The target is a tail fiber assembly protein from Enterobacteriaceae. The site combines a short strand with neighboring helices and loops, and the design set against it is a 65-residue minibinder.

Target sequence: MTKAYFSPSLNAFIPAEWKTDGTYTESKWPSDAIEATDEEASTFWKNNPPSGMALGNESGRPAWVKLPEPTKEELITTAENKRNLLISTSLQSISFIQLKLQAGRQLSEAEENKLNAVIDYIDALNAIETNTAPDIYWPELTV

Starting binder: SIEVDARVRFLKGGWALLRYLEYDEDEDRWIANSAAMPVEALEGEPARVDEDGNLVVRVRVPPRR

Predicted complex (target, then binder):
Amino acid sequence: MTKAYFSPSLNAFIPAEWKTDGTYTESKWPSDAIEATDEEASTFWKNNPPSGMALGNESGRPAWVKLPEPTKEELITTAENKRNLLISTSLQSISFIQLKLQAGRQLSEAEENKLNAVIDYIDALNAIETNTAPDIYWPELTV
Amino acid sequence: SIEVDARVRFLKGGWALLRYLEYDEDEDRWIANSAAMPVEALEGEPARVDEDGNLVVRVRVPPRR
Repeated sequence: MTKAYFSPSLNAFIPAEWKTDGTYTESKWPSDAIEATDEEASTFWKNNPPSGMALGNESGRPAWVKLPEPTKEELITTAENKRNLLISTSLQSISFIQLKLQAGRQLSEAEENKLNAVIDYIDALNAIETNTAPDIYWPELTV
Repeated sequence: SIEVDARVRFLKGGWALLRYLEYDEDEDRWIANSAAMPVEALEGEPARVDEDGNLVVRVRVPPRR
């Protein structure tokens, strides 16, 4: 019974359940995904890479490979994605507060504090110059 | 499914690599797992930055056993 797939283009495993449980849409399932053997899953999916190594492939099969240094472009893209995700998640956390404001309702003191904390957090995130990656100080949301 | 705190690394083409720990009761140890998913599958999940600067997201994953 297949427990996981491996995609050589992604250099990553995908749990078999994610094929059918809504995590992947049909169009997003990697066309190069192969069934991993039990040995491959046990060796590469359920262990950390050795020091200085990363999960990759040799001829389309899972293997430990030397960890390449990320390019500056890759570091910047990673920082941009991180910033976008943090903004999206924190904004969702105040979605009901936003609805109350749109409806003209008064906020409690706790709701005002949370709203201001999220706004300050997003302002700090938007002020990050991602071209300084990886030397970025990430703000923390403390509400 | 179980909920885990997963460290996220973004991959090219709109993919995310999740790394998380899962306890294996039979071997009495923590097992490192990883899995890829589309970045949009993370939208709306609770997220934070840990003390080492890693993006950590709370997600549901299949249990090991």

All structures and binding outcomes here are computational predictions; none has been measured. Each variant edits the binder and is compared with the parent, the best design so far. Edits carry forward only when a variant becomes the parent.

## Variant 1

What does glutamine in place of Arg64 do?

Prediction: The edit is predicted to be neutral. This loop arginine lies against target Lys46, close to a like charge, whereas glutamine only grazes it. Relief from repulsion may be offset by lost packing.

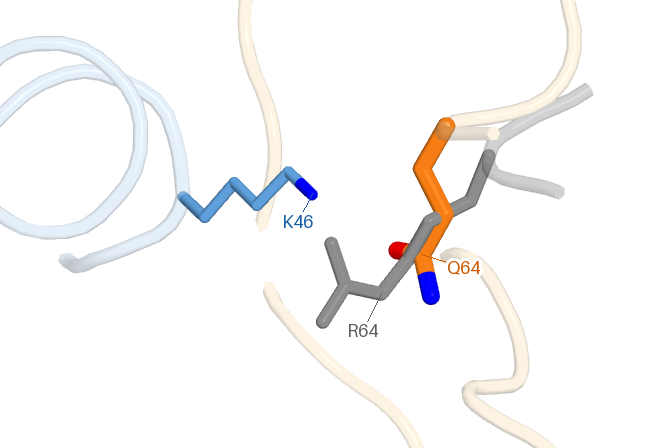
Glutamine in place of Arg64 near target Lys46, with the old side chain gray, the new one orange and target residues blue. Throughout, dashed lines are the polar contacts of just the one model drawn; the text goes by what most predictions agree on, which may be fewer bonds.

## Variant 2

How does the binder fare with threonine in place of Ile31, glycine in place of Ala35 and isoleucine in place of Ala41?

Prediction: It is a poorer predicted binder, and cannot be placed reliably on the target. In the parent, Ala35 on the third strand nestles against target Pro15 and Trp18, while the other edited residues make only light contact. Glycine could remove that packing and loosen the strand, but its effect is not isolated.

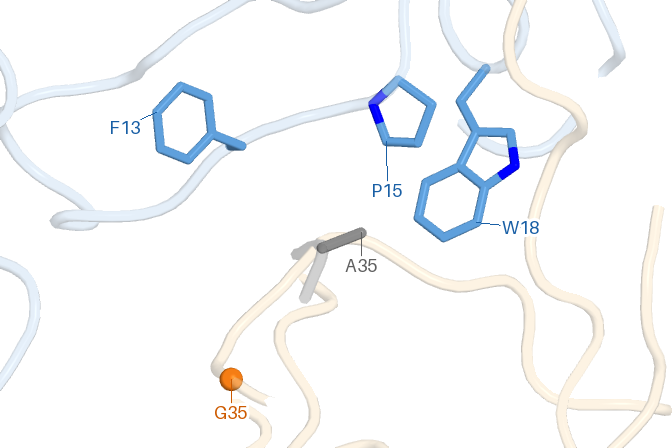
Glycine in place of Ala35, overlaid on the parent's pose, with target Phe13, Pro15 and Trp18.

## Variant 3

What follows from proline in place of Phe10, methionine in place of Arg29 and tyrosine in place of Arg48?

Prediction: Expected binding is about the same. The first strand loses Phe10's packing against target Thr78, Asn81 and Lys82, and the arginines had little contact to lose. That target patch may contribute little.

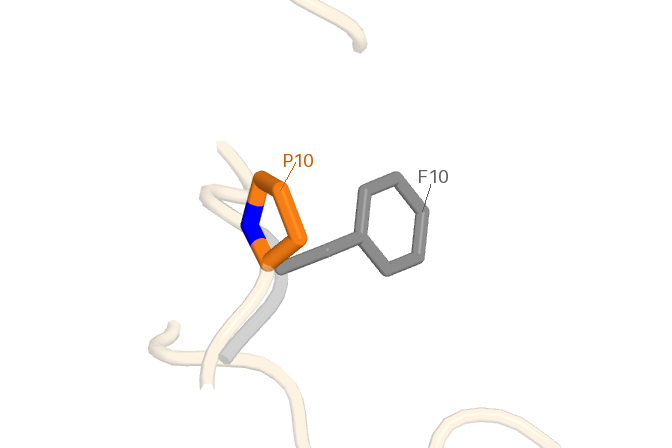
Proline in place of Phe10, with the parent overlaid on the new pose.

## Variant 4

Does histidine in place of Glu45 matter?

Prediction: It is expected to help, and the variant becomes the parent. The backbone of this loop glutamate hydrogen-bonds to target Thr89, which histidine merely brushes. The contacts do not explain the gain.

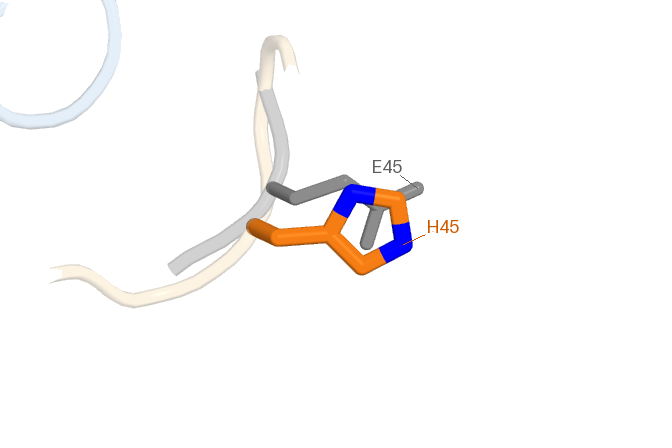
Histidine in place of Glu45.

## Variant 5

What is the effect of proline in place of Lys12?

Prediction: The variant is level with the parent by the score. Neither residue keeps contact with the target from this loop, which may be why losing a charge and stiffening the backbone are tolerated.

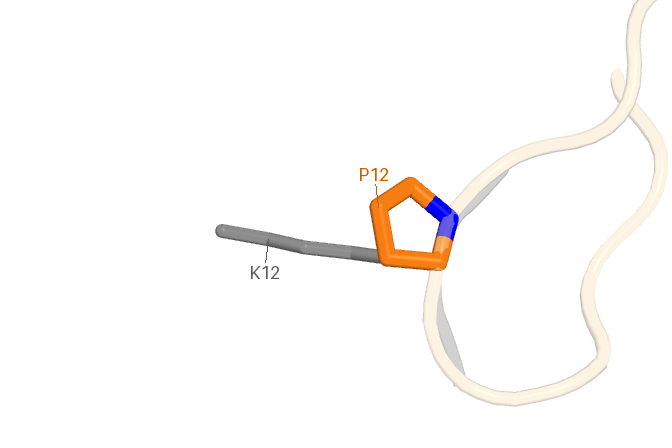
Proline in place of Lys12.

## Variant 6

How does phenylalanine in place of Asn33 compare?

Prediction: Modelled binding hardly changes. Asparagine, on the third strand, rests against target Trp45 and hydrogen-bonds to it. Phenylalanine gives up the bond but contacts target Lys46 as well as Trp45, plausibly an even trade.

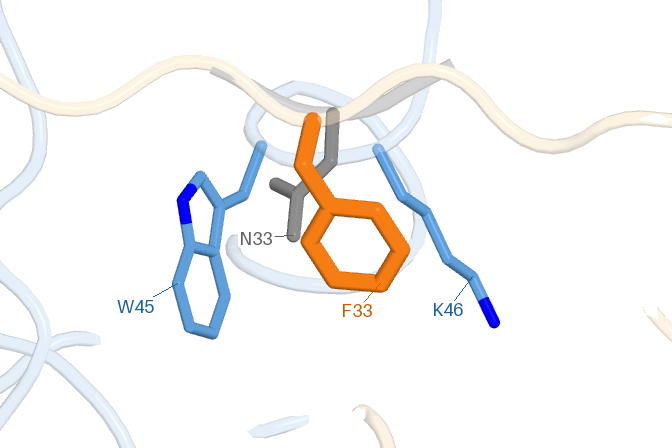
Phenylalanine in place of Asn33, beside target Trp45 and Lys46.

## Variant 7

What happens with tryptophan in place of Phe10?

Prediction: This edit is predicted to be neutral. Phenylalanine in this parent lies against target Asn81, Lys82 and Leu85; the larger ring only skims target Leu10 and Thr78. As with proline, the packing here appears dispensable.

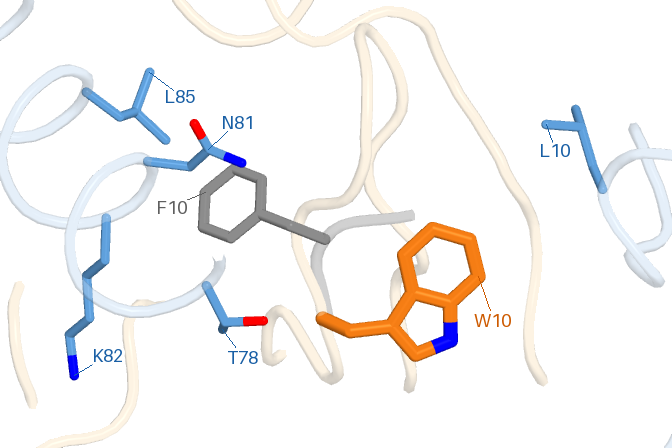
Tryptophan in place of Phe10, with target Leu10, Thr78, Asn81, Lys82 and Leu85.

## Variant 8

What comes of tryptophan in place of Ser34?

Prediction: It is expected to hurt. The serine's backbone, in the third strand, hydrogen-bonds to target Trp45, and with tryptophan no dependable pose emerges. A bulky ring may be hard to accommodate where the strand runs so close to the target.

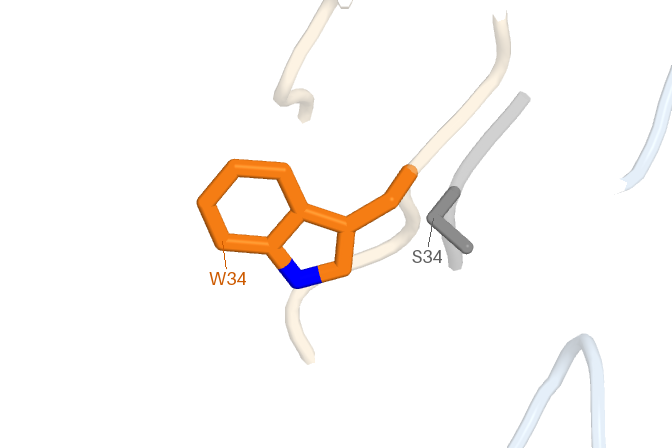
Tryptophan in place of Ser34.

## Variant 9

What if glutamine in place of Ile31 and leucine in place of Asn33 accompany tryptophan in place of Ser34?

Prediction: The combination is inferior by the score. Position 31 still meets target Lys46, and position 34 keeps its backbone bond to target Trp45, but leucine loses the hydrogen bond that asparagine made. Binder Val61 and Pro62 also leave target Trp18. The new tryptophan is a likely contributor, given its predicted cost alone.

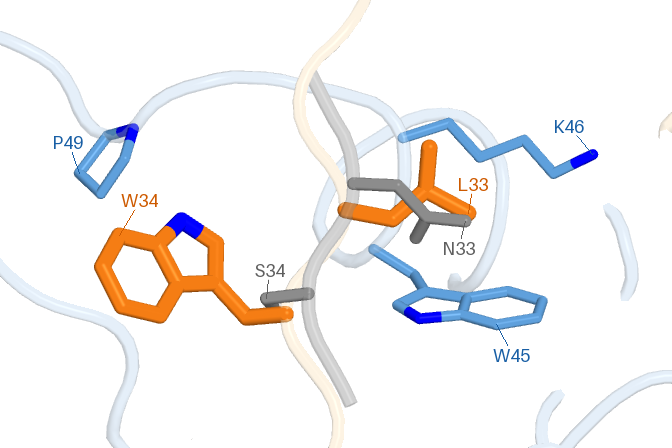
Tryptophan in place of Ser34 and leucine in place of Asn33, with target Trp45, Lys46 and Pro49.

## Variant 10

What does serine in place of Asn33 do?

Prediction: It brings a large predicted gain, and this variant becomes the parent. Serine retains hydrogen bonding to target Trp45, adds a bond to that residue's backbone and sits against target Lys46. Binder Glu22 also gains a salt bridge to that lysine. A shorter polar side chain probably permits a closer fit than asparagine, with bonding that phenylalanine cannot supply.

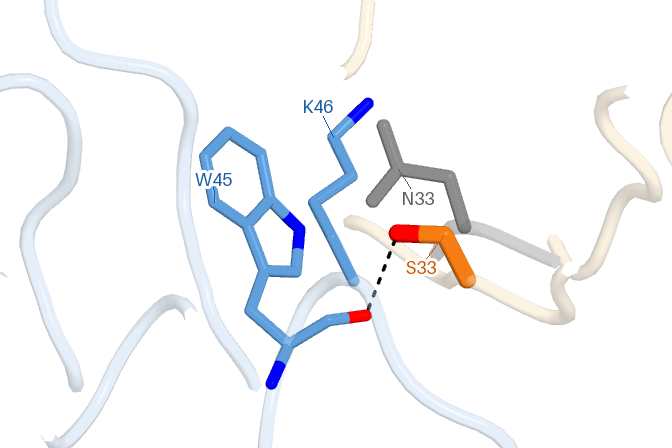
Serine in place of Asn33, beside target Trp45 and Lys46.

## Variant 11

How does arginine in place of Tyr20 fare?

Prediction: The edit is predicted to be strongly deleterious. Tyrosine on the second strand hydrogen-bonds to target Lys46. Arginine makes no lasting contact, and binder Glu22 loses its salt bridge. Extra positive charge probably suits the surroundings of this lysine poorly.

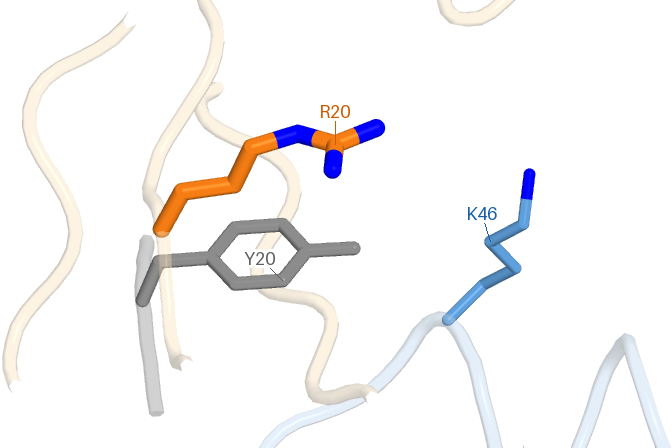
Arginine in place of Tyr20, with target Lys46.

## Variant 12

What results from proline in place of Lys12, tyrosine in place of Trp15 and tryptophan in place of Val49?

Prediction: The variant is a better predicted binder and becomes the parent. On the second strand, tyrosine preserves packing against target Leu10 and Tyr24 and exchanges target Pro30 for Lys28, whose backbone it hydrogen-bonds. Position 49, on the fourth strand, loses contact with target Lys82, Leu86 and Trp138, while proline grazes target Leu10. The tyrosine hydroxyl is a plausible source of the gain, although no variant isolates it.

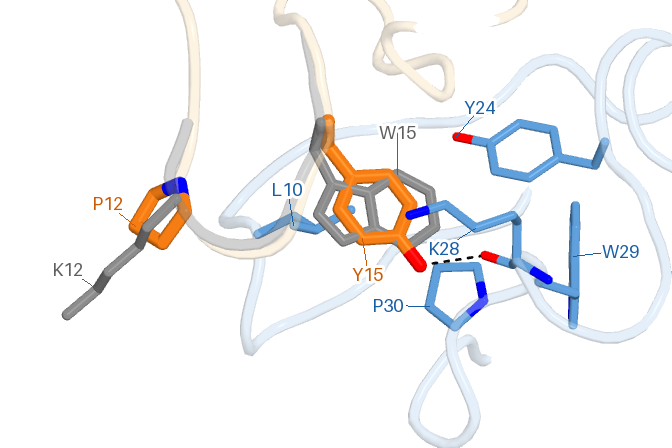
Tyrosine in place of Trp15 and proline in place of Lys12, with the parent overlaid on the new pose near target Leu10, Tyr24, Lys28 and Pro30.

## Variant 13

Does valine in place of Glu51 matter?

Prediction: No appreciable change in binding is expected. Neither side chain engages the target from this loop, so the charge seems unimportant.

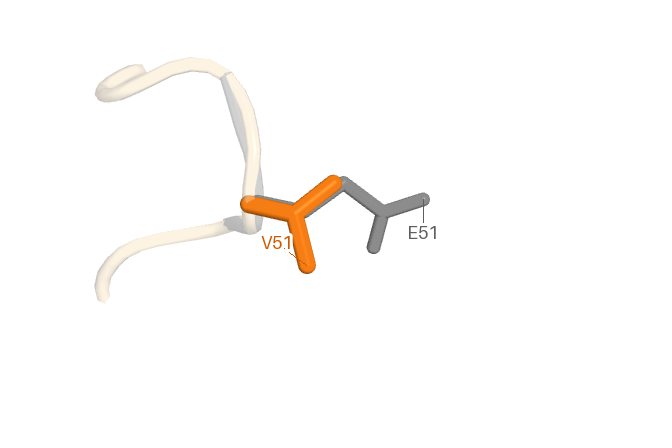
Valine in place of Glu51, with the parent overlaid on the new pose.

## Variant 14

How do valine in place of Ile31, asparagine in place of Ser33 and valine in place of Ala36 act together?

Prediction: They produce a large predicted loss. Along the third strand, position 31 loses most of its contact with target Lys46 and Asn47, and position 33 loses its bond to the backbone of target Trp45. Binder Val36 keeps its backbone bonds and adds packing against target Leu10, Ala12 and Ile14. Undoing the serine edit probably explains much of the loss, though the valines may contribute.

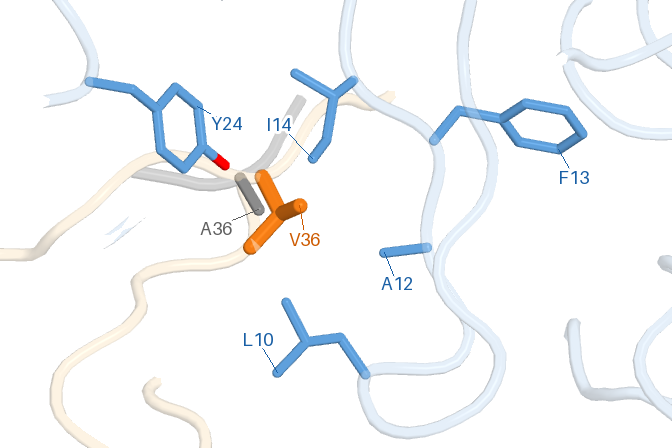
Valine in place of Ala36, with the parent overlaid on the new pose near target Leu10, Ala12, Phe13, Ile14 and Tyr24.

## Variant 15

What about arginine in place of Glu51?

Prediction: Reversing the charge is predicted to be neutral. Like glutamate and valine, arginine finds no stable partner on the target, consistent with a position outside the interface.

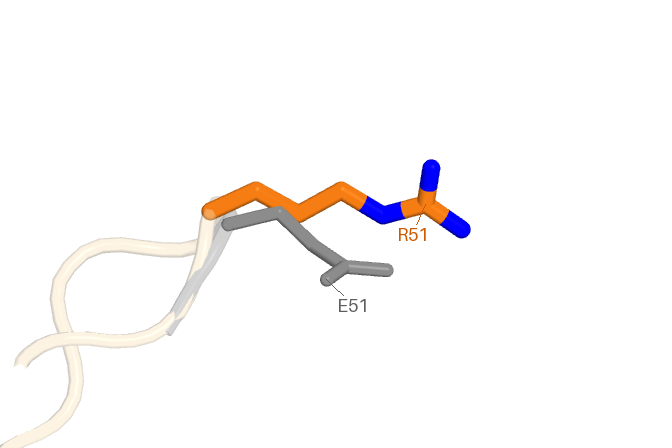
Arginine in place of Glu51, with the parent overlaid on the new pose.

## Variant 16

What follows from glycine in place of Met37, glycine in place of Ala41 and aspartate in place of Glu51?

Prediction: This variant is far inferior by the score. Met37 on the third strand covers target Trp18 and Thr23, and Ala41 in the following loop also meets that threonine. The glycines remove this packing, although Gly37 makes a backbone bond to target Tyr24. Lost nonpolar contact and added flexibility are likelier causes than the edit at tolerant position 51.

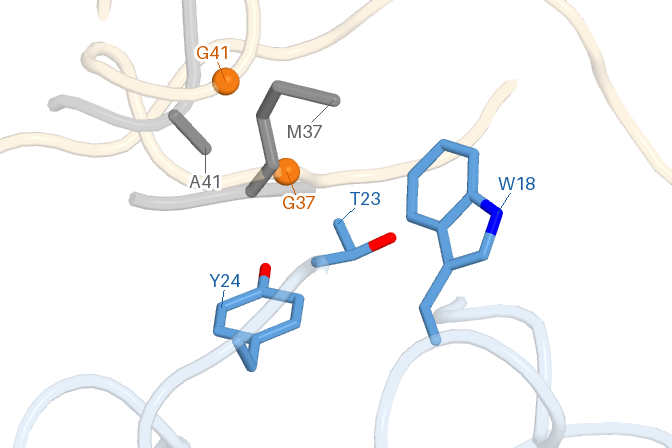
Glycine in place of both Met37 and Ala41, with target Trp18, Thr23 and Tyr24.

## Variant 17

How does the binder fare with tyrosine in place of Arg29, lysine in place of Ala32 and tryptophan in place of Arg60?

Prediction: It is a much poorer predicted binder. The pose shifts, position 32 on the third strand loses its backbone bond to target Asn48, and binder Tyr20, Ser33 and Arg64 lose hydrogen bonds too. The replaced arginines had only glancing contacts, so the long, charged lysine may be responsible, but the edits are not separated.

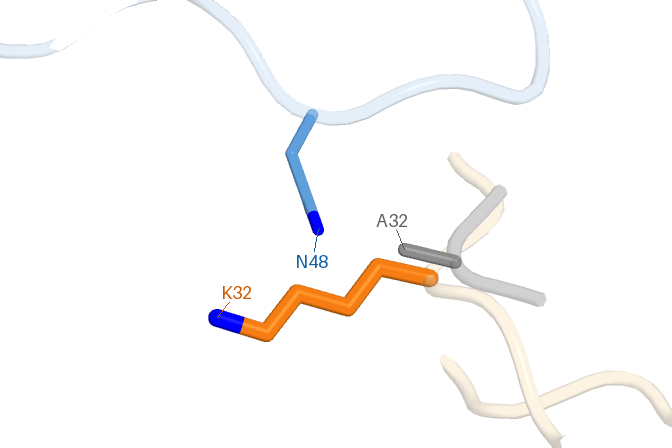
Lysine in place of Ala32, with the parent overlaid on the new pose near target Asn48.

## Variant 18

What is the effect of methionine in place of Ala36?

Prediction: It is expected to hurt greatly. Alanine pairs backbone to backbone with target Phe13, and its main chain also bonds to target Tyr24. With methionine the binder adopts a different pose, setting this residue against target Lys46 and Asn48. The long side chain probably cannot fit the original strand pairing, which the smaller valine preserves.

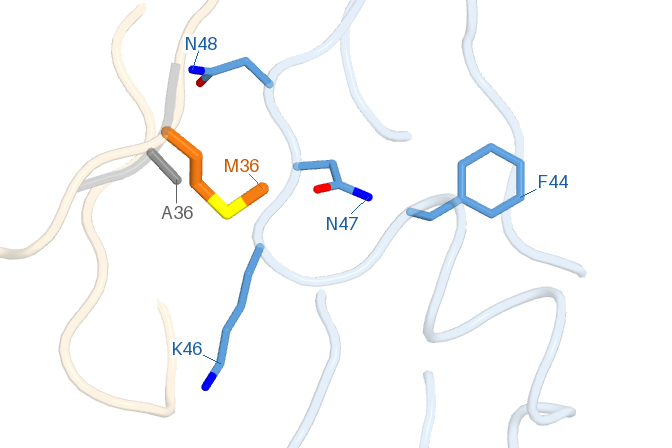
Methionine in place of Ala36, with the parent overlaid on the new pose near target Phe44, Lys46, Asn47 and Asn48.

## What the predictions favor

The best design is variant 12, which carries Pro12, Tyr15, Ser33, His45 and Trp49. It is a far better predicted binder than the start, with a confidently modelled interface.

Final sequence: SIEVDARVRFLPGGYALLRYLEYDEDEDRWIASSAAMPVEALEGHPARWDEDGNLVVRVRVPPRR

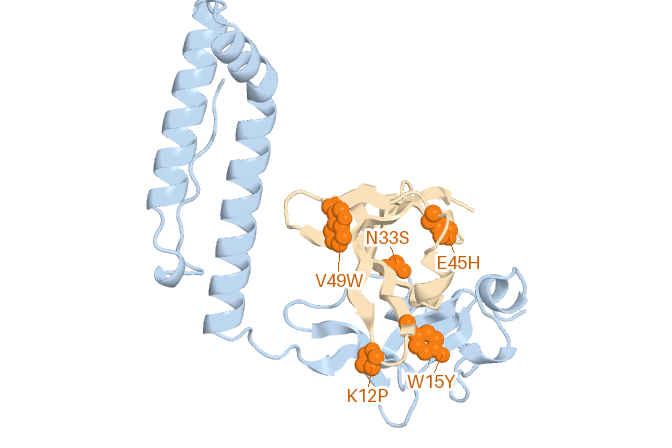
The final complex, with the target pale blue, the binder pale orange and side chains that differ from the start as orange spheres.

The predictions favor a binder whose third strand lies close to the target, with backbone hydrogen bonds to target Phe13, Tyr24, Trp45 and Asn48. Small side chains suit binder positions 32 to 36: serine at 33, where the evidence is clearest, serine at 34, alanine at 36 and probably alanine at 32 and 35. Binder Met37 appears useful as nonpolar cover for target Trp18 and Thr23.

On the binder's second strand, Tyr20 and Glu22 offer a hydrogen bond and an opposite charge to target Lys46, while Tyr15 supplies an aromatic ring and a hydroxyl near target Tyr24 and Lys28.

The predictions disfavor large side chains at binder positions 34 and 36 and arginine at 20. Less certainly, because those edits come in groups, they disfavor lysine at 32 and glycine at 35, 37 or 41. Binder positions 10, 12, 51 and 64 tolerate the replacements tried.